# Nanobody design against the bacterial molecular chaperone DnaJ

Target sequence from DnaJ: MSEAKIAQFLALKEAHPQSEMPRWTLATTYAELGRHDEAIAEFQALISMKPDYCVAYLHMGSSLLEADRPEDAIEVLEQARQLAIDQSHTAPRQEAEMLLEQAREELE

Starting nanobody, numbered sequentially along its chain: QVQLVESGGGLVRPGGSLRLSCAASGSTSSISTMGWYRQAPGKQRELVARIFSDGLTPYADSVKGRFTISRDNAKNAVYLQMNSLKPEDTAVYYCNALDKFDDDDGYWGQGTQVTVSS

In silico complex, binder last:
Amino acid sequence: MSEAKIAQFLALKEAHPQSEMPRWTLATTYAELGRHDEAIAEFQALISMKPDYCVAYLHMGSSLLEADRPEDAIEVLEQARQLAIDQSHTAPRQEAEMLLEQAREELE
Amino acid sequence: QVQLVESGGGLVRPGGSLRLSCAASGSTSSISTMGWYRQAPGKQRELVARIFSDGLTPYADSVKGRFTISRDNAKNAVYLQMNSLKPEDTAVYYCNALDKFDDDDGYWGQGTQVTVSS
């Protein structure tokens, strides 16, 4: 059950605050449930722990778009795009660019 | 390690439909997002559609309204329903999965050929 999973990983997060795994699991579980503000908070914590965490920026940008926050999504997705360029990773770069296109369309 | 296997490609007439499947196996709990790319002869591989855990499904402009990506989390599978196929959709279609913990190009399948021809 999703509520039991959340409770389990909240406890793991409290017990292991420097571990990425509980935060990833919480973030993706909240996102699947449509609890976008809670998902965004966990992704923000992940990028605070590891500022070059391109995939976390991608997921945060996606959640911001689902939360109807395209201006905030652009800021995060431009960072994801630049990280993918700096790391020479084509797939994450193309995904950031596609999400950026969607975010800009939502502003227009 | 994650292994991706595509299926469902084939030869179809213009206007026809195909459904591609991608099954993931191995350390699938490490997968963050999955998507479909395609590569036509002599061209670079391009992103076709992606599905995020929040349900967002961005598409390339060339396939919007014709293609639908979906996911079955219980089966660790992603699907691409392709309708109103055009000769321009002819390509090898690749499944991709990004890893939560590795910032790289993720995992790729072997590809499945889609040919749209009279």
């Amino acid at each position: 059950m999703s509520e039991a999973k959340i409770a389990q990983f909240l406890a793991l997060k409290e017990a292991h605050p420097q571990s990425e795994m509980p935060r990833w699991t919480l973030a993706t579980t909240y996102a699947e449930l449509g609890r976008h503000d809670e998902a965004i908070a966990e992704f923000q914590a992940l990028i605070s722990m590891k500022p070059d965490y391109c995939v976390a920026y991608l997921h945060m940008g996606s959640s911001l778009l689902e939360a109807d926050r395209p201006e905030d999504a652009i800021e995060v997705l431009e960072q994801a795009r630049q990280l993918a360029i700096d790391q020479s990773h084509t797939a994450p770069r193309q995904e950031a660019e596609m999400l950026l296109e969607q975010a800009r369309e939502e502003l227009e | 390690q994650v292994q991706l296997v595509e299926s469902g490609g084939g030869l179809v007439r213009p206007g026809g439909s195909l459904r591609l499947s991608c099954a993931a196996s191995g350390s699938t709990s490490s997968i963050s997002t999955m998507g479909w790319y395609r590569q036509a002869p002599g061209k670079q591989r391009e992103l076709v559609a992606r599905i995020f855990s929040d349900g967002l499904t961005p598409y390339a402009d060339s396939v919007k309204g014709r293609f639908t990506i979906s996911r079955d989390n219980a089966k660790n599978a992603v699907y691409l329903q392709m309708n109103s196929l055009k000769p321009e959709d002819t390509a090898v279609y690749y499944c991709n999965a990004l890893d939560k913990f590795d910032d790289d190009d993720g995992y790729w399948g072997q590809g499945t050929q889609v040919t749209v021809s009279s």

All structures and binding outcomes here were computed by a model, and none was measured experimentally.

Variant 1. The first replacements were T33S in CDR1 and K100R in CDR3. T33 had grazed target H59 and E95, while K100 had rested on target W24 and made a backbone hydrogen bond to target Y53. Computed binding went down, and the starting design remained the incumbent, the best so far. The model could not place the variant confidently, so no contacts explained why two conservative changes fared this way.

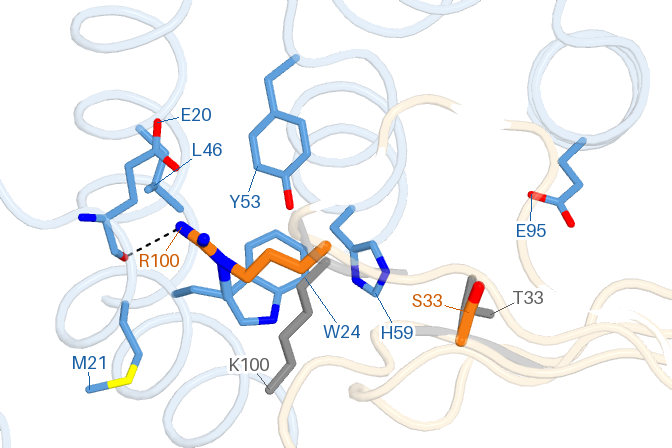
T33S and K100R near target W24, Y53, H59 and E95, with old side chains gray, new ones orange and target residues blue. In every panel, a dashed line is a polar contact in that particular model; the discussion ignores those that don't recur across predictions.

Variant 2. Y59W in CDR2 was paired with D103E in CDR3. Y59 had only brushed target M98; D103 had lain against target Y53 and hydrogen-bonded through its backbone to target H89. The pair was predicted to impair binding and was dropped. Both side chains grew, but without a reliable pose neither could be blamed.

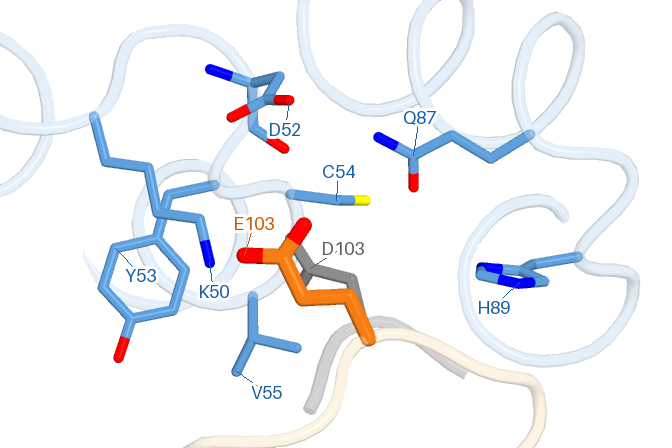
D103E with target D52, Y53, C54, V55 and H89.

Variant 3. S32Y in CDR1 came with N96S in CDR3. S32 had packed against and hydrogen-bonded to target H59, whereas N96 had scarcely reached target E95. Predicted affinity decreased, and the incumbent stayed. The binding mode was uncertain, leaving crowding by the tyrosine as only a conjecture.

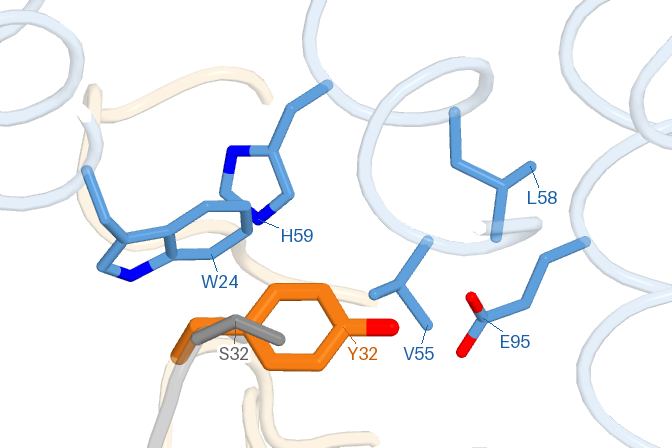
S32Y with target W24, V55, L58 and H59.

Variant 4. F52I and L56W changed two hydrophobic CDR2 residues on the target's helices. F52 had covered target L58, S62 and L99, and L56 had met target S62, L65 and E66. Predicted affinity was lower, so neither was kept. With no dependable structure, the effects of losing one aromatic ring and adding another could not be separated.

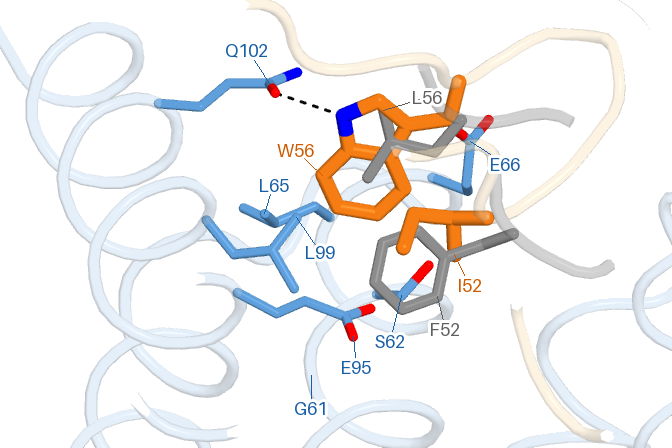
F52I and L56W with target S62, L65, E66 and L99.

Variant 5. L56R alone replaced the leucine lying against target S62, L65 and E66. Computed binding went up sharply, and this variant became the incumbent. R56 formed salt bridges with target E66 and E106, hydrogen-bonded to target Q102 and the L65 backbone, and packed against target L65, E66 and L99. Arginine probably suited this site because its long stem preserved hydrophobic contact while its positive tip reached two acids.

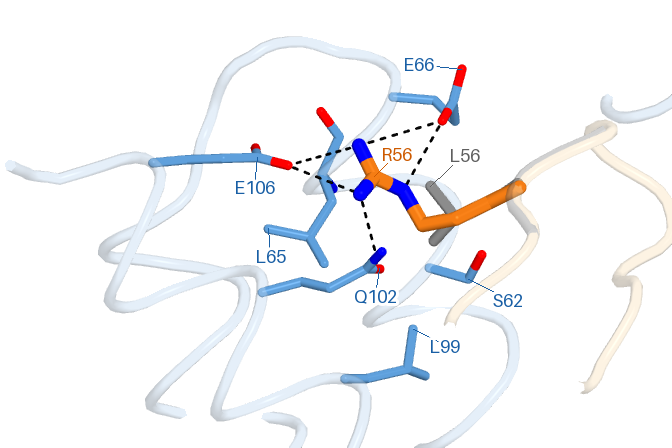
L56R with target L65, E66, L99, Q102 and E106.

Variant 6. K100L replaced the CDR3 lysine that lay on target W24 and made backbone hydrogen bonds to target W24 and Y53. Predicted affinity fell, and lysine was retained. L100 touched both rings but lacked those bonds. Binder F101 also left target W24, and binder D103 lost target C54 and approached the like-charged target D52, suggesting that the whole loop had shifted unfavorably.

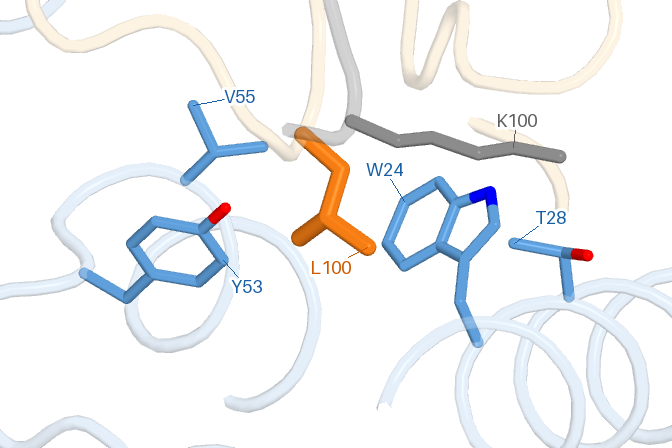
K100L with target W24, T28, Y53 and V55.

Variant 7. D54K reversed a charge in CDR2. D54 had sat against target A31, S62 and E66, hydrogen-bonding to target S62 and the S63 backbone, with its negative charge close to that of target E66. The replacement was predicted to impair binding severely and was discarded. No trustworthy pose emerged. Although lysine complemented the nearby acid in charge, it may have been too long for the site.

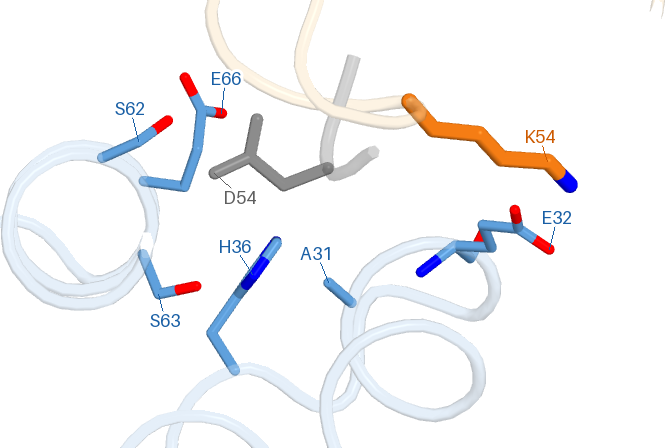
D54K with target A31, S62, S63 and E66.

Variant 8. D104L replaced a CDR3 aspartate resting on target H89. Computed binding went down, leaving the incumbent in place. Leucine kept that contact, but binder D105 lost its packing against target A91. The added hydrophobic surface apparently found no new partner and may have disturbed its neighbor.

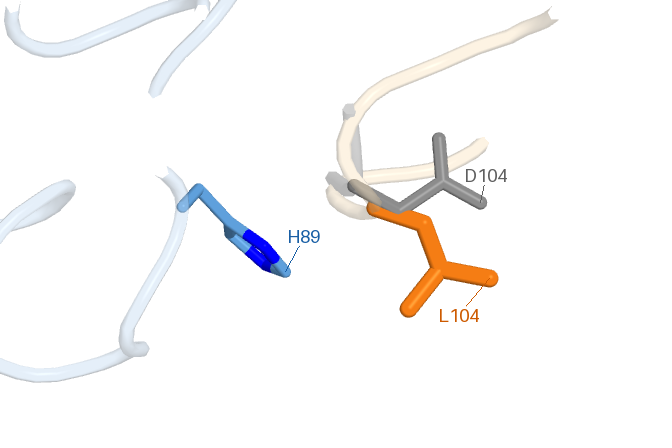
D104L beside target H89.

Variant 9. S53W put a large ring in CDR2 where serine had touched target T28. Predicted affinity was much lower, and the replacement was set aside. W53 reached target T28 and E32, and binder N73 gained a hydrogen bond to target E32, but framework residues R45 and L47 lost their backbone bonds to target Q94. The bulk may have tilted the nanobody, trading distant contacts for local ones.

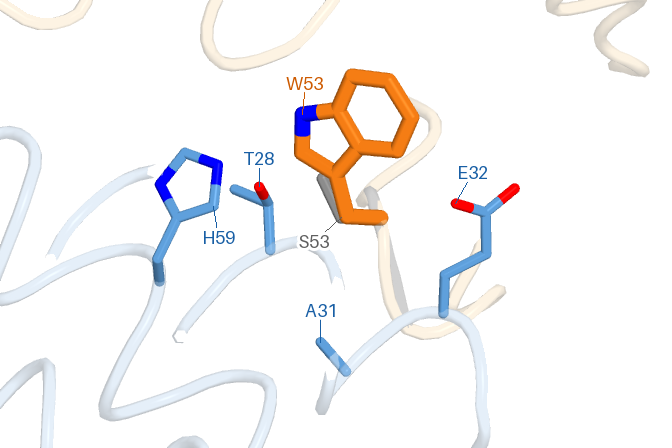
S53W with target T28, A31 and E32.

Variant 10. F101L removed the CDR3 ring that packed against target M21 and W24. Predicted affinity was essentially unchanged, and the incumbent stood. L101 kept target M21, lost target W24 and added a backbone hydrogen bond to target Y53. An aromatic ring therefore seemed dispensable here.

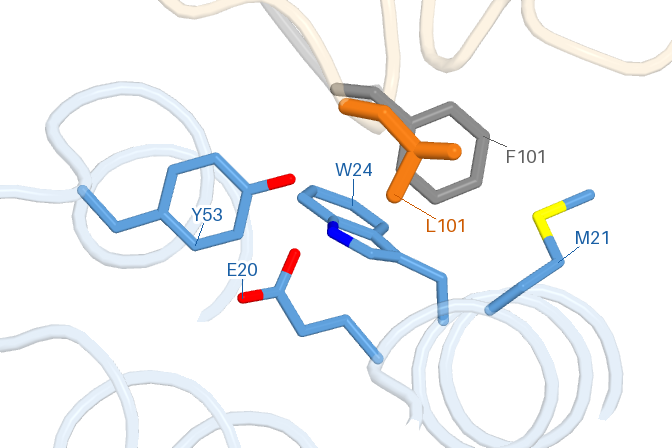
F101L with target M21, W24 and Y53.

Variant 11. F101Q and D103S were made together. F101 had covered target M21 and W24. D103 had packed against target Y53 and C54, bonded to the target backbone at C54 and V55, and bonded through its own backbone to target H89. Predicted affinity decreased, and both were dropped. Q101 merely skimmed target E20 and Y53, and S103 hardly reached target H89. Either the lost hydrophobic contact or the lost hydrogen bonds could have been responsible.

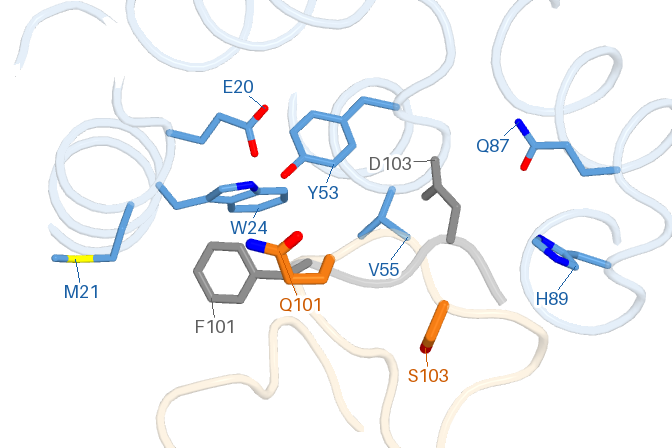
F101Q and D103S with target M21, W24, Y53, V55 and H89.

Variant 12. D54K was combined with R56S. D54 had hydrogen-bonded to target S62 and S63, and R56 had bridged target E66 and E106. Computed binding declined, so the incumbent was kept. S56 bonded to target S62 and touched target E66 without salt bridges, K54 made only a backbone bond to target E32, and binder R71 paired with that same glutamate. The drop was smaller than with D54K alone, perhaps because a shorter, neutral neighbor accommodated lysine more easily.

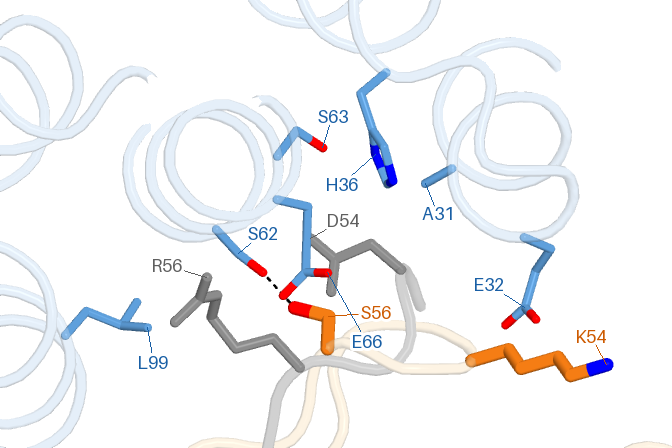
D54K and R56S with target E32, S62, S63 and E66.

Variant 13. L98I and D99E altered two CDR3 residues with marginal contacts, L98 to target L58, P92 and E95, and D99 to target V55. They were predicted to impair binding and were not retained. I98 packed against target V55 and E99 remained peripheral, while binder S32 and T33 lost contact with target W24 and H59, respectively. The cost may have come indirectly through CDR1.

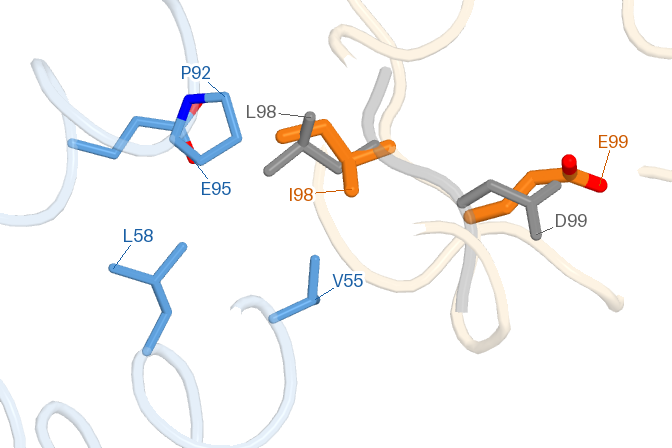
L98I and D99E with target V55, L58, P92 and E95.

Variant 14. D54S and D102L removed two negative charges. D54 had bonded to target S62 and S63 beside the acidic target E66, and D102 in CDR3 had just brushed target V55. Predicted affinity increased, making this the new incumbent. S54 kept the bond to target S62 and contact with target E66, while L102 had no consistent partner. Binder S53 gained a backbone-to-backbone bond with target E32. Serine plausibly relieved repulsion without lysine's bulk, though neither replacement was tested alone.

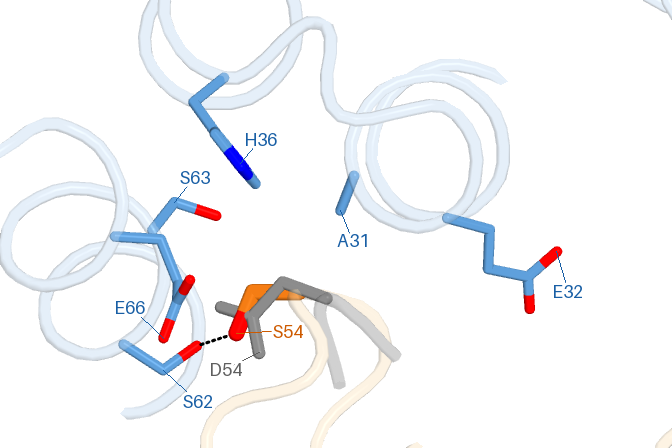
D54S with target A31, E32, S62 and E66.

Variant 15. R50Y and T57S both fell in CDR2. R50 had packed against target E95 and formed a salt bridge with it; T57 had lightly touched target Q102. Computed binding went up, and both were carried into the incumbent. Y50 packed against target E95 and M98 and bonded to the target E95 backbone, while S57 stayed marginal. Binder T33 gained a hydrogen bond to target E95 as binder Y37 lost one, and binder S53 bonded to target E32. Broader packing may have outweighed the salt bridge, but tyrosine's contribution was not isolated.

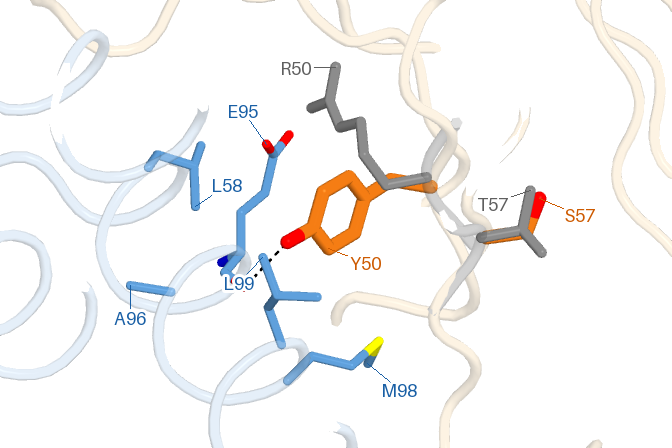
R50Y and T57S with target E95, M98 and L99.

Variant 16. S53A removed the hydroxyl from a residue that now touched and hydrogen-bonded to target E32. Predicted affinity was lower, and serine stayed. A53 rested on target T28 instead, and binder Y50 lost its bond to target E95 and its contact with target M98. Taken with S53W, this suggested that the position needed to be both small and polar.

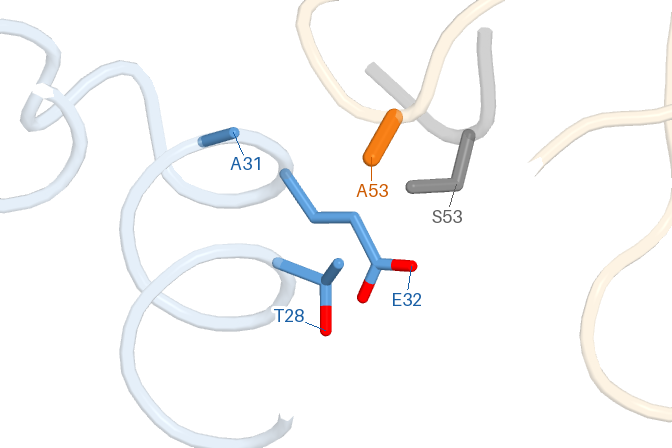
S53A with target T28, A31 and E32.

Variant 17. T33V and R56A replaced two polar side chains. T33 had hydrogen-bonded to target E95, and R56 had engaged target E66, Q102 and E106. Predicted affinity dropped steeply, and the incumbent held. V33 packed against target H59, and A56 kept only packing with target S62 and E66. Binder Y50 again lost its bond to target E95. Given variant 5, the missing arginine probably mattered, although T33V could have added to the loss.

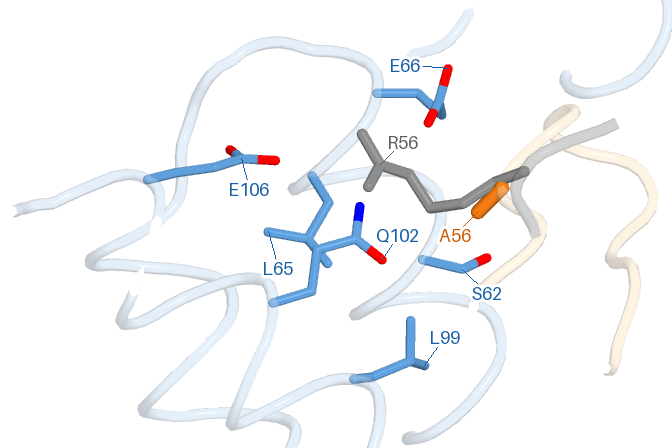
R56A with target S62, E66, Q102 and E106.

Variant 18. S57A and Y59L changed CDR2 residues that had only glanced off target Q102 and M98, respectively. Computed binding held about level, and neither was adopted. Both contacts remained faint, consistent with positions at the edge of the interface.

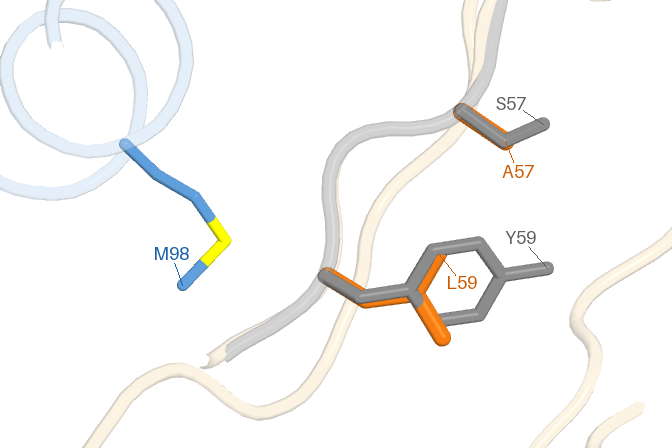
S57A and Y59L with target M98.

The best design overall was variant 15, carrying R50Y, D54S, L56R, T57S and D102L. Its interface was modelled confidently, and its predicted affinity was far higher than that of the starting design.

Final sequence: QVQLVESGGGLVRPGGSLRLSCAASGSTSSISTMGWYRQAPGKQRELVAYIFSSGRSPYADSVKGRFTISRDNAKNAVYLQMNSLKPEDTAVYYCNALDKFLDDDGYWGQGTQVTVSS

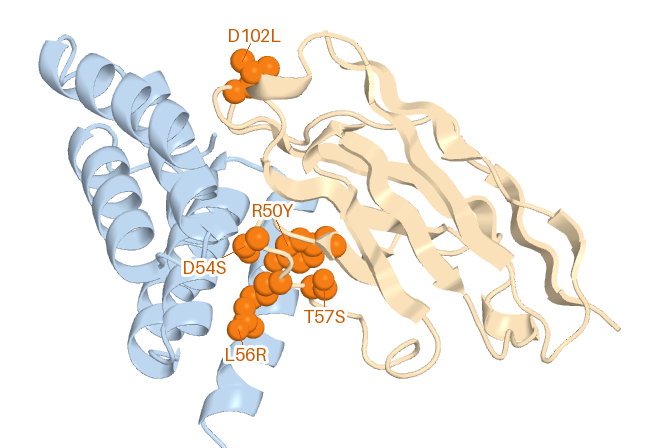
The final complex, with the target pale blue, the nanobody pale orange and side chains differing from the start as orange spheres.

Against this target, the predictions most clearly favored arginine at binder position 56, reaching target E66, Q102 and E106. They also favored small polar residues at binder positions 53 and 54 and tyrosine at 50, though the evidence at 50 and 54 came from paired replacements. Binder F52 and P58 supplied packing across target L58, M98 and L99, while binder S32 and T33 hydrogen-bonded to target H59 and E95, and framework Y37 and L47 held target A91 and Q94.

In CDR3, the predictions favored keeping K100 against target W24, D103 on the target backbone at C54 and V55, and a hydrophobic residue at 101 against target M21. Binder positions 57 and 59 tolerated alanine and leucine. The replacements to avoid, by the same predictions, were tryptophan or alanine at 53, lysine at 54, leucine at 100 or 104, and probably any shortening of R56.